# Side-chain replacements in a minibinder against PaRep2b

The target was the PaRep2b protein of *Pyrobaculum aerophilum*, or possibly one domain of it. Its binding site was largely helical, combining aliphatic and aromatic side chains with several polar and charged residues.

Target sequence: MAKARGLPELVEEYLKPAIEAETVDPRGLVVEEAERGIKAVIRDVRVMREGGRPRVIVEYEVNGVTKSFSFIWGVTTRGRVIAGVNLNDERALALAALLDDETIRGKRNVVTLYAKHLFALARLKGVGWELLSWYAGVMRE

Starting binder sequence: ESDYLSKKDIEAFKRALKILEDHVKKNPDDPNLPPMKAVIKRVRRILAKLDKTGTISKDELIFLIFFYQTVREDLQQ

Backbone model:
Amino acid sequence: MAKARGLPELVEEYLKPAIEAETVDPRGLVVEEAERGIKAVIRDVRVMREGGRPRVIVEYEVNGVTKSFSFIWGVTTRGRVIAGVNLNDERALALAALLDDETIRGKRNVVTLYAKHLFALARLKGVGWELLSWYAGVMRE
Amino acid sequence: ESDYLSKKDIEAFKRALKILEDHVKKNPDDPNLPPMKAVIKRVRRILAKLDKTGTISKDELIFLIFFYQTVREDLQQ
């Protein structure tokens, strides 16, 4: 049975690495899945507001063809931030690298994203301010 | 003071806040100023709560971590 994270666990898992991590620009990031013969390049990550909620749009390129997918962040009735994203092999490869979460790799279904993935998006250049501002407006005390 | 945040952690948040505050003063034409100003207000409130009470909520800690990463990514040179 999964246990909810406490404050010390959040500090150890997210704050300590964030202090030490190097910055990453997602544009131009090459991602590969050798077993499936996939090589993709992240071209852009943008945030737009849709009904007050942030929609994240990911553009990537495979074999000279630009493709995109998106997902929108929301809050459950219990106050947890989540997003649902429909994945195929290419999207999963791109998103796993983008979010630094290997458990996403190879998924071919709707996957739920959580606060830790919102953190990962915030470390991407040019993406964080709109997400952070939205989170400030929906967070519970 | 806090069981989960060292003095160094708290100073890291304060340094990031100073960086953002200085950025806002020096860059009045930055299109991100409205969200940056909102963030400054919330971080100040959270840090004041931490100083006064010794603790903050889980969501407030998540916000501070998120804030720290955003400042480092976008504003640190």

The 77-residue binder faced the site mainly with its second and third helices. Each design was made from the best one so far, termed the working design, and compared with it. All structures and effects on binding were computed rather than measured.

## Leu20His

Leu20, in the binder's first helix, rested against target Trp129. The histidine variant was predicted to associate with the target far less readily than the working design and was dropped. No reliable pose emerged, but a flat, polar ring was probably a poor substitute for the branched aliphatic shape of leucine.

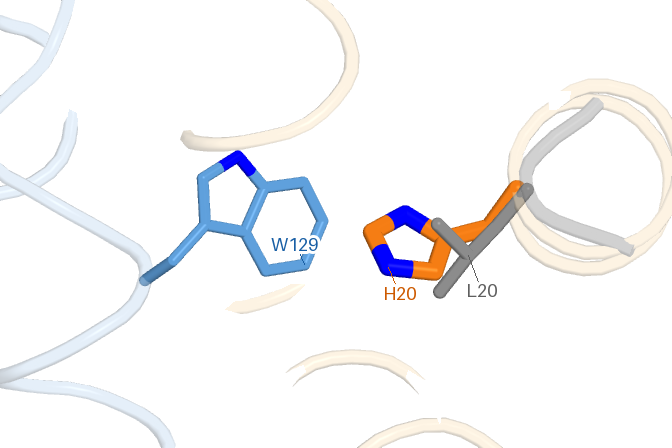
Leu20His laid onto the earlier pose beside target Trp129, with the old side chain in gray, the new one in orange and target residues in blue. Each close-up shows one of several predicted models, with close polar atoms joined by dashes; the text goes by what most predictions agree on, which may be fewer bonds.

## Glu60Gln

Glu60, in the binder's third helix, lay against target Met139. Benchmarked against the working design, the glutamine variant ranked about equally for predicted binding and was not adopted. Gln60 only grazed target Met139 and Glu141, and the result suggested that the negative charge contributed little here.

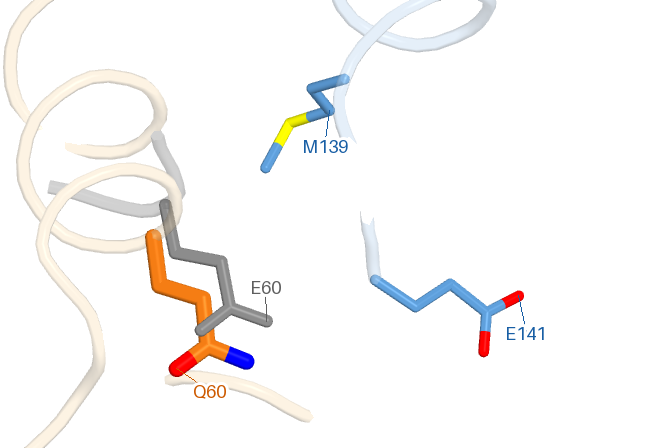
Glu60Gln with target Met139 and Glu141.

## Phe63His

Binder Phe63, in the third helix, sat among target Leu132, Tyr135, Ala136 and Met139. When it came to histidine at this position, predicted binding got far worse, and phenylalanine stayed. The variant could not be placed with confidence. This mostly nonpolar patch probably offered little compensation for burying a smaller, more polar ring.

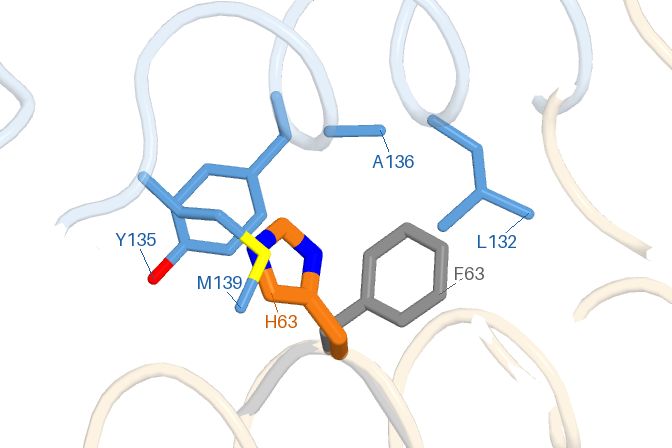
Phe63His laid onto the earlier pose, with target Leu132, Tyr135, Ala136 and Met139.

## Val71Met

Val71, in the binder's third helix, made only marginal contact with target Trp129. Introduced into the working design, methionine produced essentially no net change in computed binding and was not kept. Met71 packed against Trp129, but binder Glu73 lost contact with target Arg123, and binder Asp74 lost its hydrogen bond to the backbone of target Gly126. The gain and losses may have cancelled.

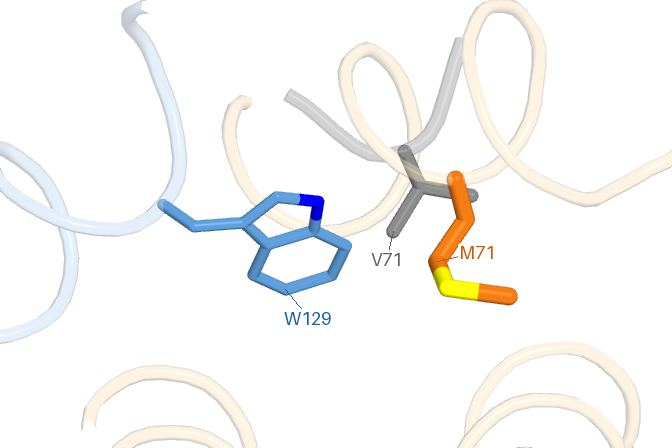
Val71Met beside target Trp129.

## Val39Ala

Binder Val39, in the second helix, contacted target Trp129 and Leu132. The change to alanine loosened the binder's predicted hold, so valine was retained. Ala39 scarcely reached either residue, suggesting that the missing methyl groups had supplied useful hydrophobic packing.

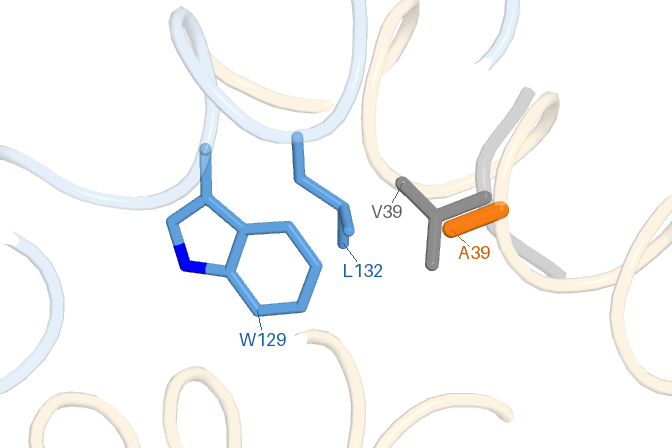
Val39Ala with target Trp129 and Leu132.

## Leu20Arg

Binder Leu20, the first-helix neighbor of target Trp129, was next replaced with arginine. This variant was expected to associate much less readily than the working design and was set aside. It yielded no dependable pose. Although arginine can stack on tryptophan, its length and charge probably did not suit the space that leucine filled.

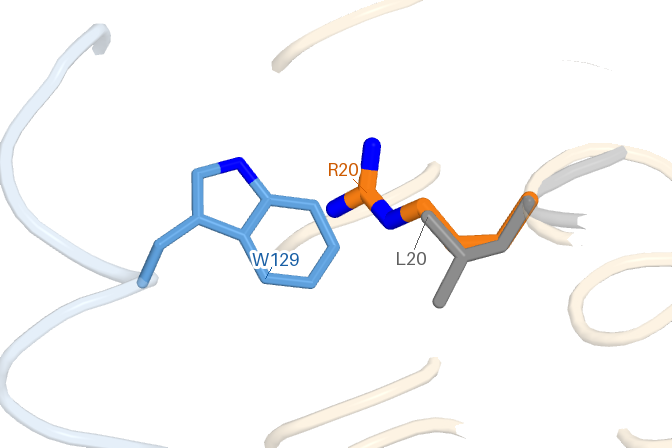
Leu20Arg superimposed on the earlier pose, beside target Trp129.

## Phe67Arg

Phe67, in the binder's third helix, leaned on target Leu132. Set against the working design, the arginine variant ranked far lower for predicted binding and was discarded. Its position on the target was uncertain. Exchanging a hydrophobic ring for a charged group may have disturbed the interface, the packing between the binder's own helices, or both.

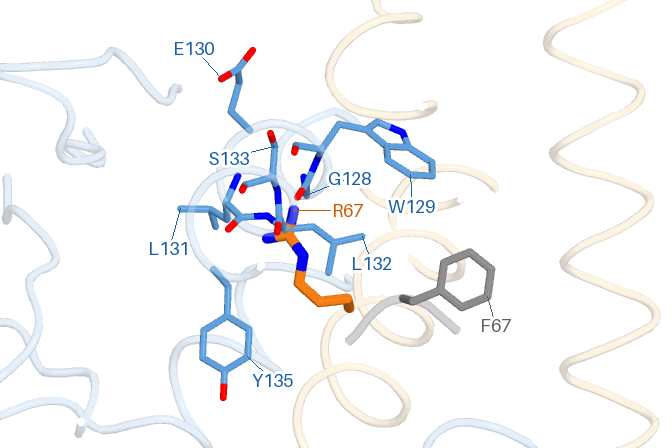
Phe67Arg laid onto the earlier pose, with target residues including Trp129, Leu132 and Tyr135.

## Val39Phe

Val39 joined the binder's second helix to target Trp129 and Leu132. With phenylalanine there, modelled binding got much worse, and the working design was unchanged. No trustworthy complex was obtained. Together with the alanine result, this suggested a space of about valine's size, which alanine underfilled and phenylalanine overcrowded.

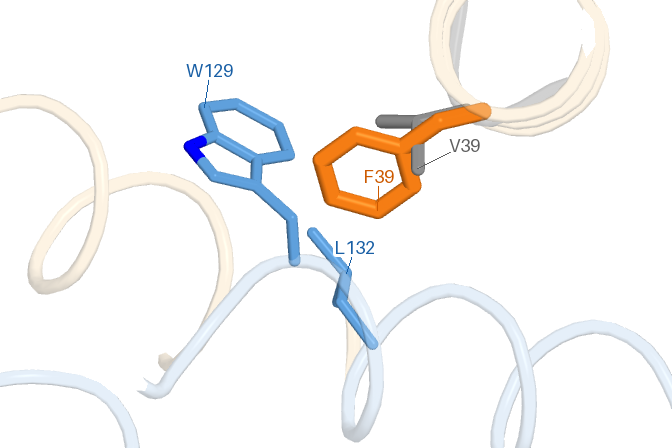
Val39Phe superimposed on the earlier pose, with target Trp129 and Leu132.

## Arg42Phe

Arg42, in the binder's second helix, hydrogen-bonded to the backbone of target Ala136 and lay against target Met139. Placed in the working design, phenylalanine produced a loss in predicted binding and was not carried forward. Phe42 touched target Ala136, Met139 and Arg140, and the pose shifted. Binder Ile62 reached target Tyr14, but binder Asp9 and Phe13 left target Leu15, and binder Phe66 left target Leu118. The new packing apparently did not make up for the hydrogen bond.

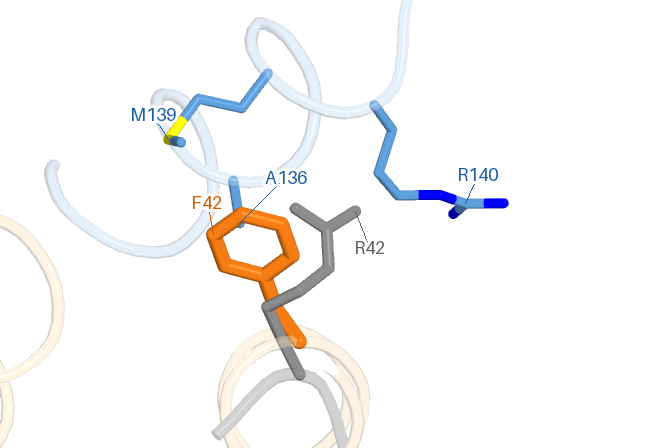
Arg42Phe with target Ala136, Met139 and Arg140.

## Arg42Leu

The same binder arginine, with its bond to target Ala136 and contact with Met139, was changed to leucine. The computed effect was a looser hold, and arginine remained. Leu42 touched both residues without a hydrogen bond, while contacts elsewhere were rearranged, binder Lys58 parting from target Leu7, for example. Neither nonpolar replacement could donate a side-chain hydrogen bond to the target backbone, a plausible reason for both losses.

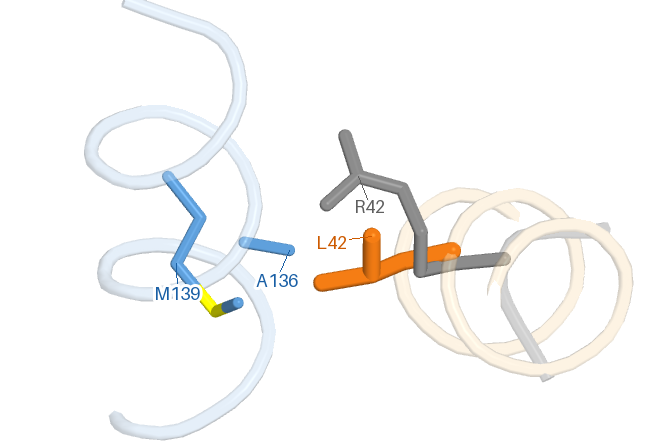
Arg42Leu with target Ala136 and Met139.

## Val71Phe

Binder Val71, which just brushed target Trp129 from the third helix, was replaced with phenylalanine. The variant was predicted to associate far less readily than the working design and was rejected. Its contacts could not be assigned reliably. Since methionine had been tolerated, the likely difficulty was the width and rigidity of the ring.

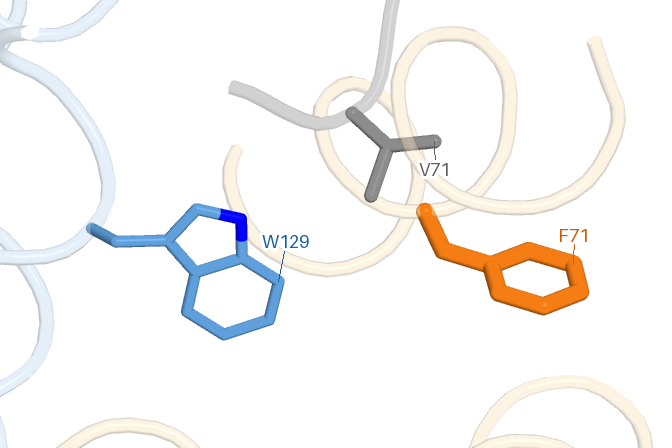
Val71Phe beside target Trp129.

## Pro35Asn

Pro35, in the binder's second helix, rested on target Trp129. Benchmarked against the working design, the asparagine variant ranked higher for predicted binding and became the new working design.

Asn35 kept the Trp129 contact and both touched and hydrogen-bonded to target Glu130 and Ser133. Binder Val39 also reached Ser133, and binder Glu60 met target Glu141, although binder Ile62, Phe66 and Glu73 lost contact with target Leu10, Leu118 and Arg123, respectively. The gain probably came from the amide, which could pair with polar groups on the target helix as proline could not.

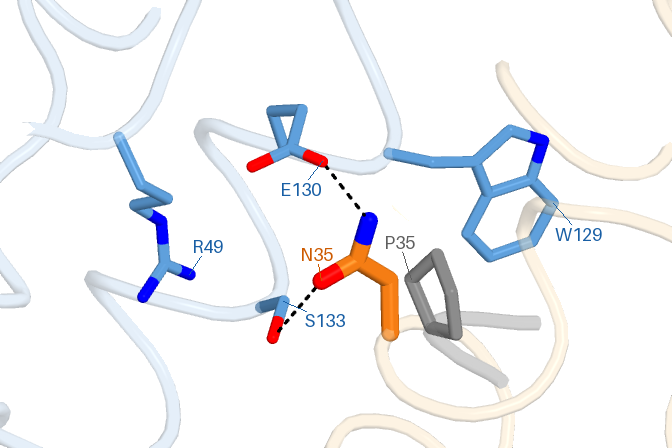
Pro35Asn with target Arg49, Trp129, Glu130 and Ser133.

## Arg72Thr

In the working design, now carrying Asn35, third-helix Arg72 hydrogen-bonded to the backbone of target Ala18. When it came to threonine, predicted binding got worse, so arginine was kept. Thr72 made no persistent target contact, and binder Asn35 lost its packing against target Trp129 and Glu130, though binder Phe66 reached target Leu131. Threonine was probably too short to span the gap to the target backbone.

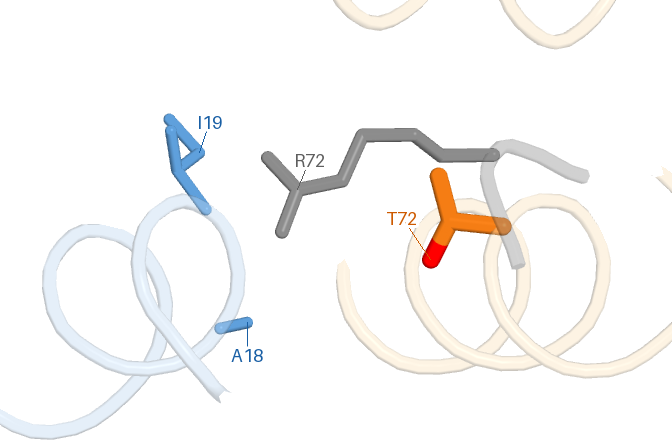
Arg72Thr with target Ala18 and Ile19.

## Thr70Gln

Binder Thr70, in the third helix, contacted target Trp129 and Leu132. Introduced into the working design, glutamine produced a gain in predicted binding and was carried forward alongside Asn35. Gln70 preserved both contacts and extended to target Gly128. No new hydrogen bond appeared, so the longer side chain may simply have filled the space beside the glycine more completely.

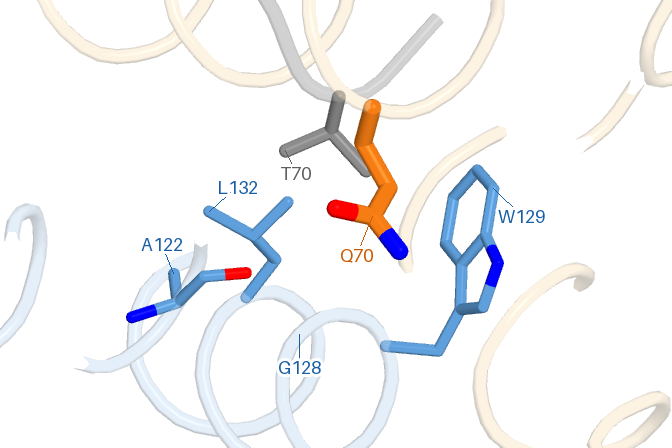
Thr70Gln with target Ala122, Gly128, Trp129 and Leu132.

## Leu20Phe

Leu20, in the binder's first helix, still lay against target Trp129. The change to phenylalanine made the modelled hold far looser, and leucine stayed. Phe20 also touched Trp129, but binder Val71 lost contact with that residue, as did binder Asp59 with target Met139. These modest changes did not fully explain so large a loss. Taken with histidine and arginine, the result suggested that leucine's size and shape mattered beyond its hydrophobicity.

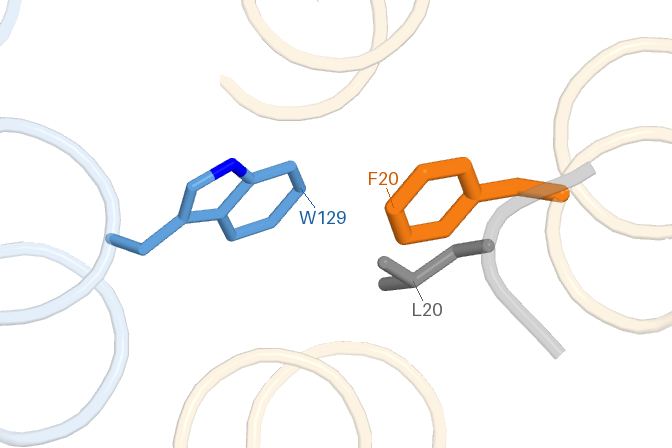
Leu20Phe beside target Trp129.

## Asp59Asn

Binder Asp59, in the third helix, touched target Met139 in the working design. The asparagine variant was computed to associate less readily and was not adopted. Asn59 made the same contact, so the contacts left the loss unexplained, although removal of the negative charge may have played a part.

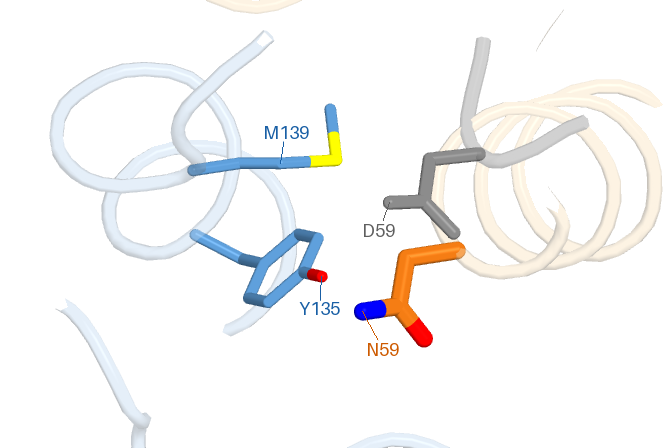
Asp59Asn with target Tyr135 and Met139.

## Glu1Asp

Glu1, in the binder's N-terminal loop, only skimmed target Leu7. Compared with the working design, the aspartate variant ranked about equally for predicted binding and was not retained. Asp1 had no lasting target contact, while binder Leu61 gained one with target Leu10. A conservative replacement at this peripheral position probably mattered little.

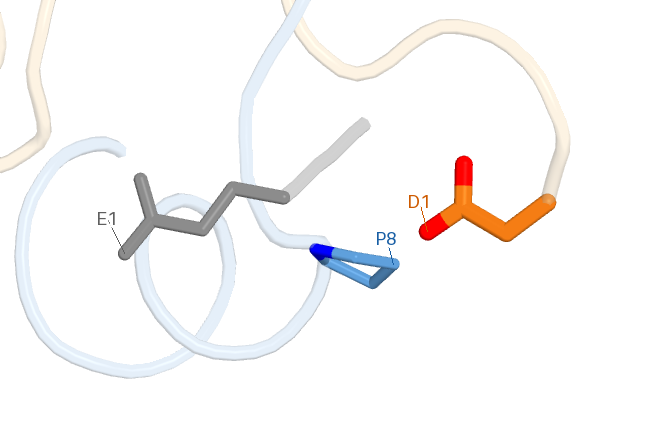
Glu1Asp near target Pro8, with the old binder laid onto the new pose.

## The resulting design

The best design was Pro35Asn/Thr70Gln. It ranked far above the starting binder for predicted binding, and its interface was modelled with confidence.

Final binder sequence: ESDYLSKKDIEAFKRALKILEDHVKKNPDDPNLPNMKAVIKRVRRILAKLDKTGTISKDELIFLIFFYQQVREDLQQ

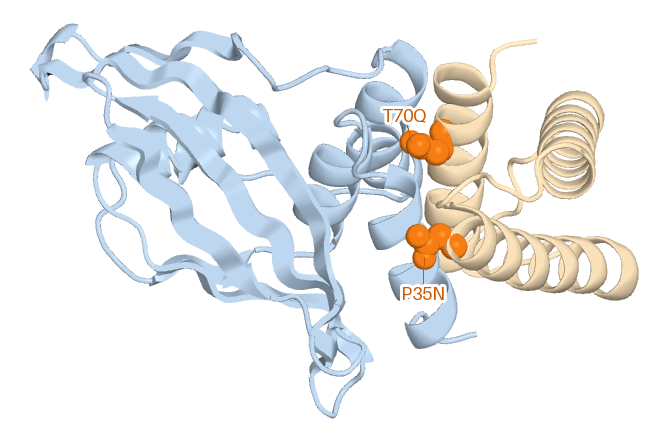
The whole final complex, with the target in pale blue, the binder in pale orange and the Pro35Asn/Thr70Gln side chains as orange spheres.

## What the predictions favored

The predictions favored a close fit around target Trp129 and Leu132. On the binder, this meant leucine at position 20, valine at 39 and glutamine at 70, with hydrophobic rings at 63 and 67. Phe67 may have acted partly through the binder's fold, since it was not among the final interface contacts. Binder Ile62, Ile65 and Phe66 added packing, and Asp74 hydrogen-bonded to target Trp129, but these positions were not varied.

Around that core, the favored side chains were polar and able to reach a hydrogen-bonding partner. In the final model, binder Asn35 bonded to target Glu130 and Ser133, Arg42 to the target backbone at Ala136 and Met139, and Arg72 to the target backbone at Ala21. Aspartate was preferred to asparagine at binder position 59, whereas Glu1Asp, Glu60Gln and Val71Met made little difference.

The predictions argued most strongly against aromatic rings at binder positions 20, 39 and 71, arginine at 20 or 67, and histidine at 63. They also disfavored shrinking Val39 to alanine and trading Arg42 or Arg72 for side chains unable to keep their hydrogen bonds to the target backbone.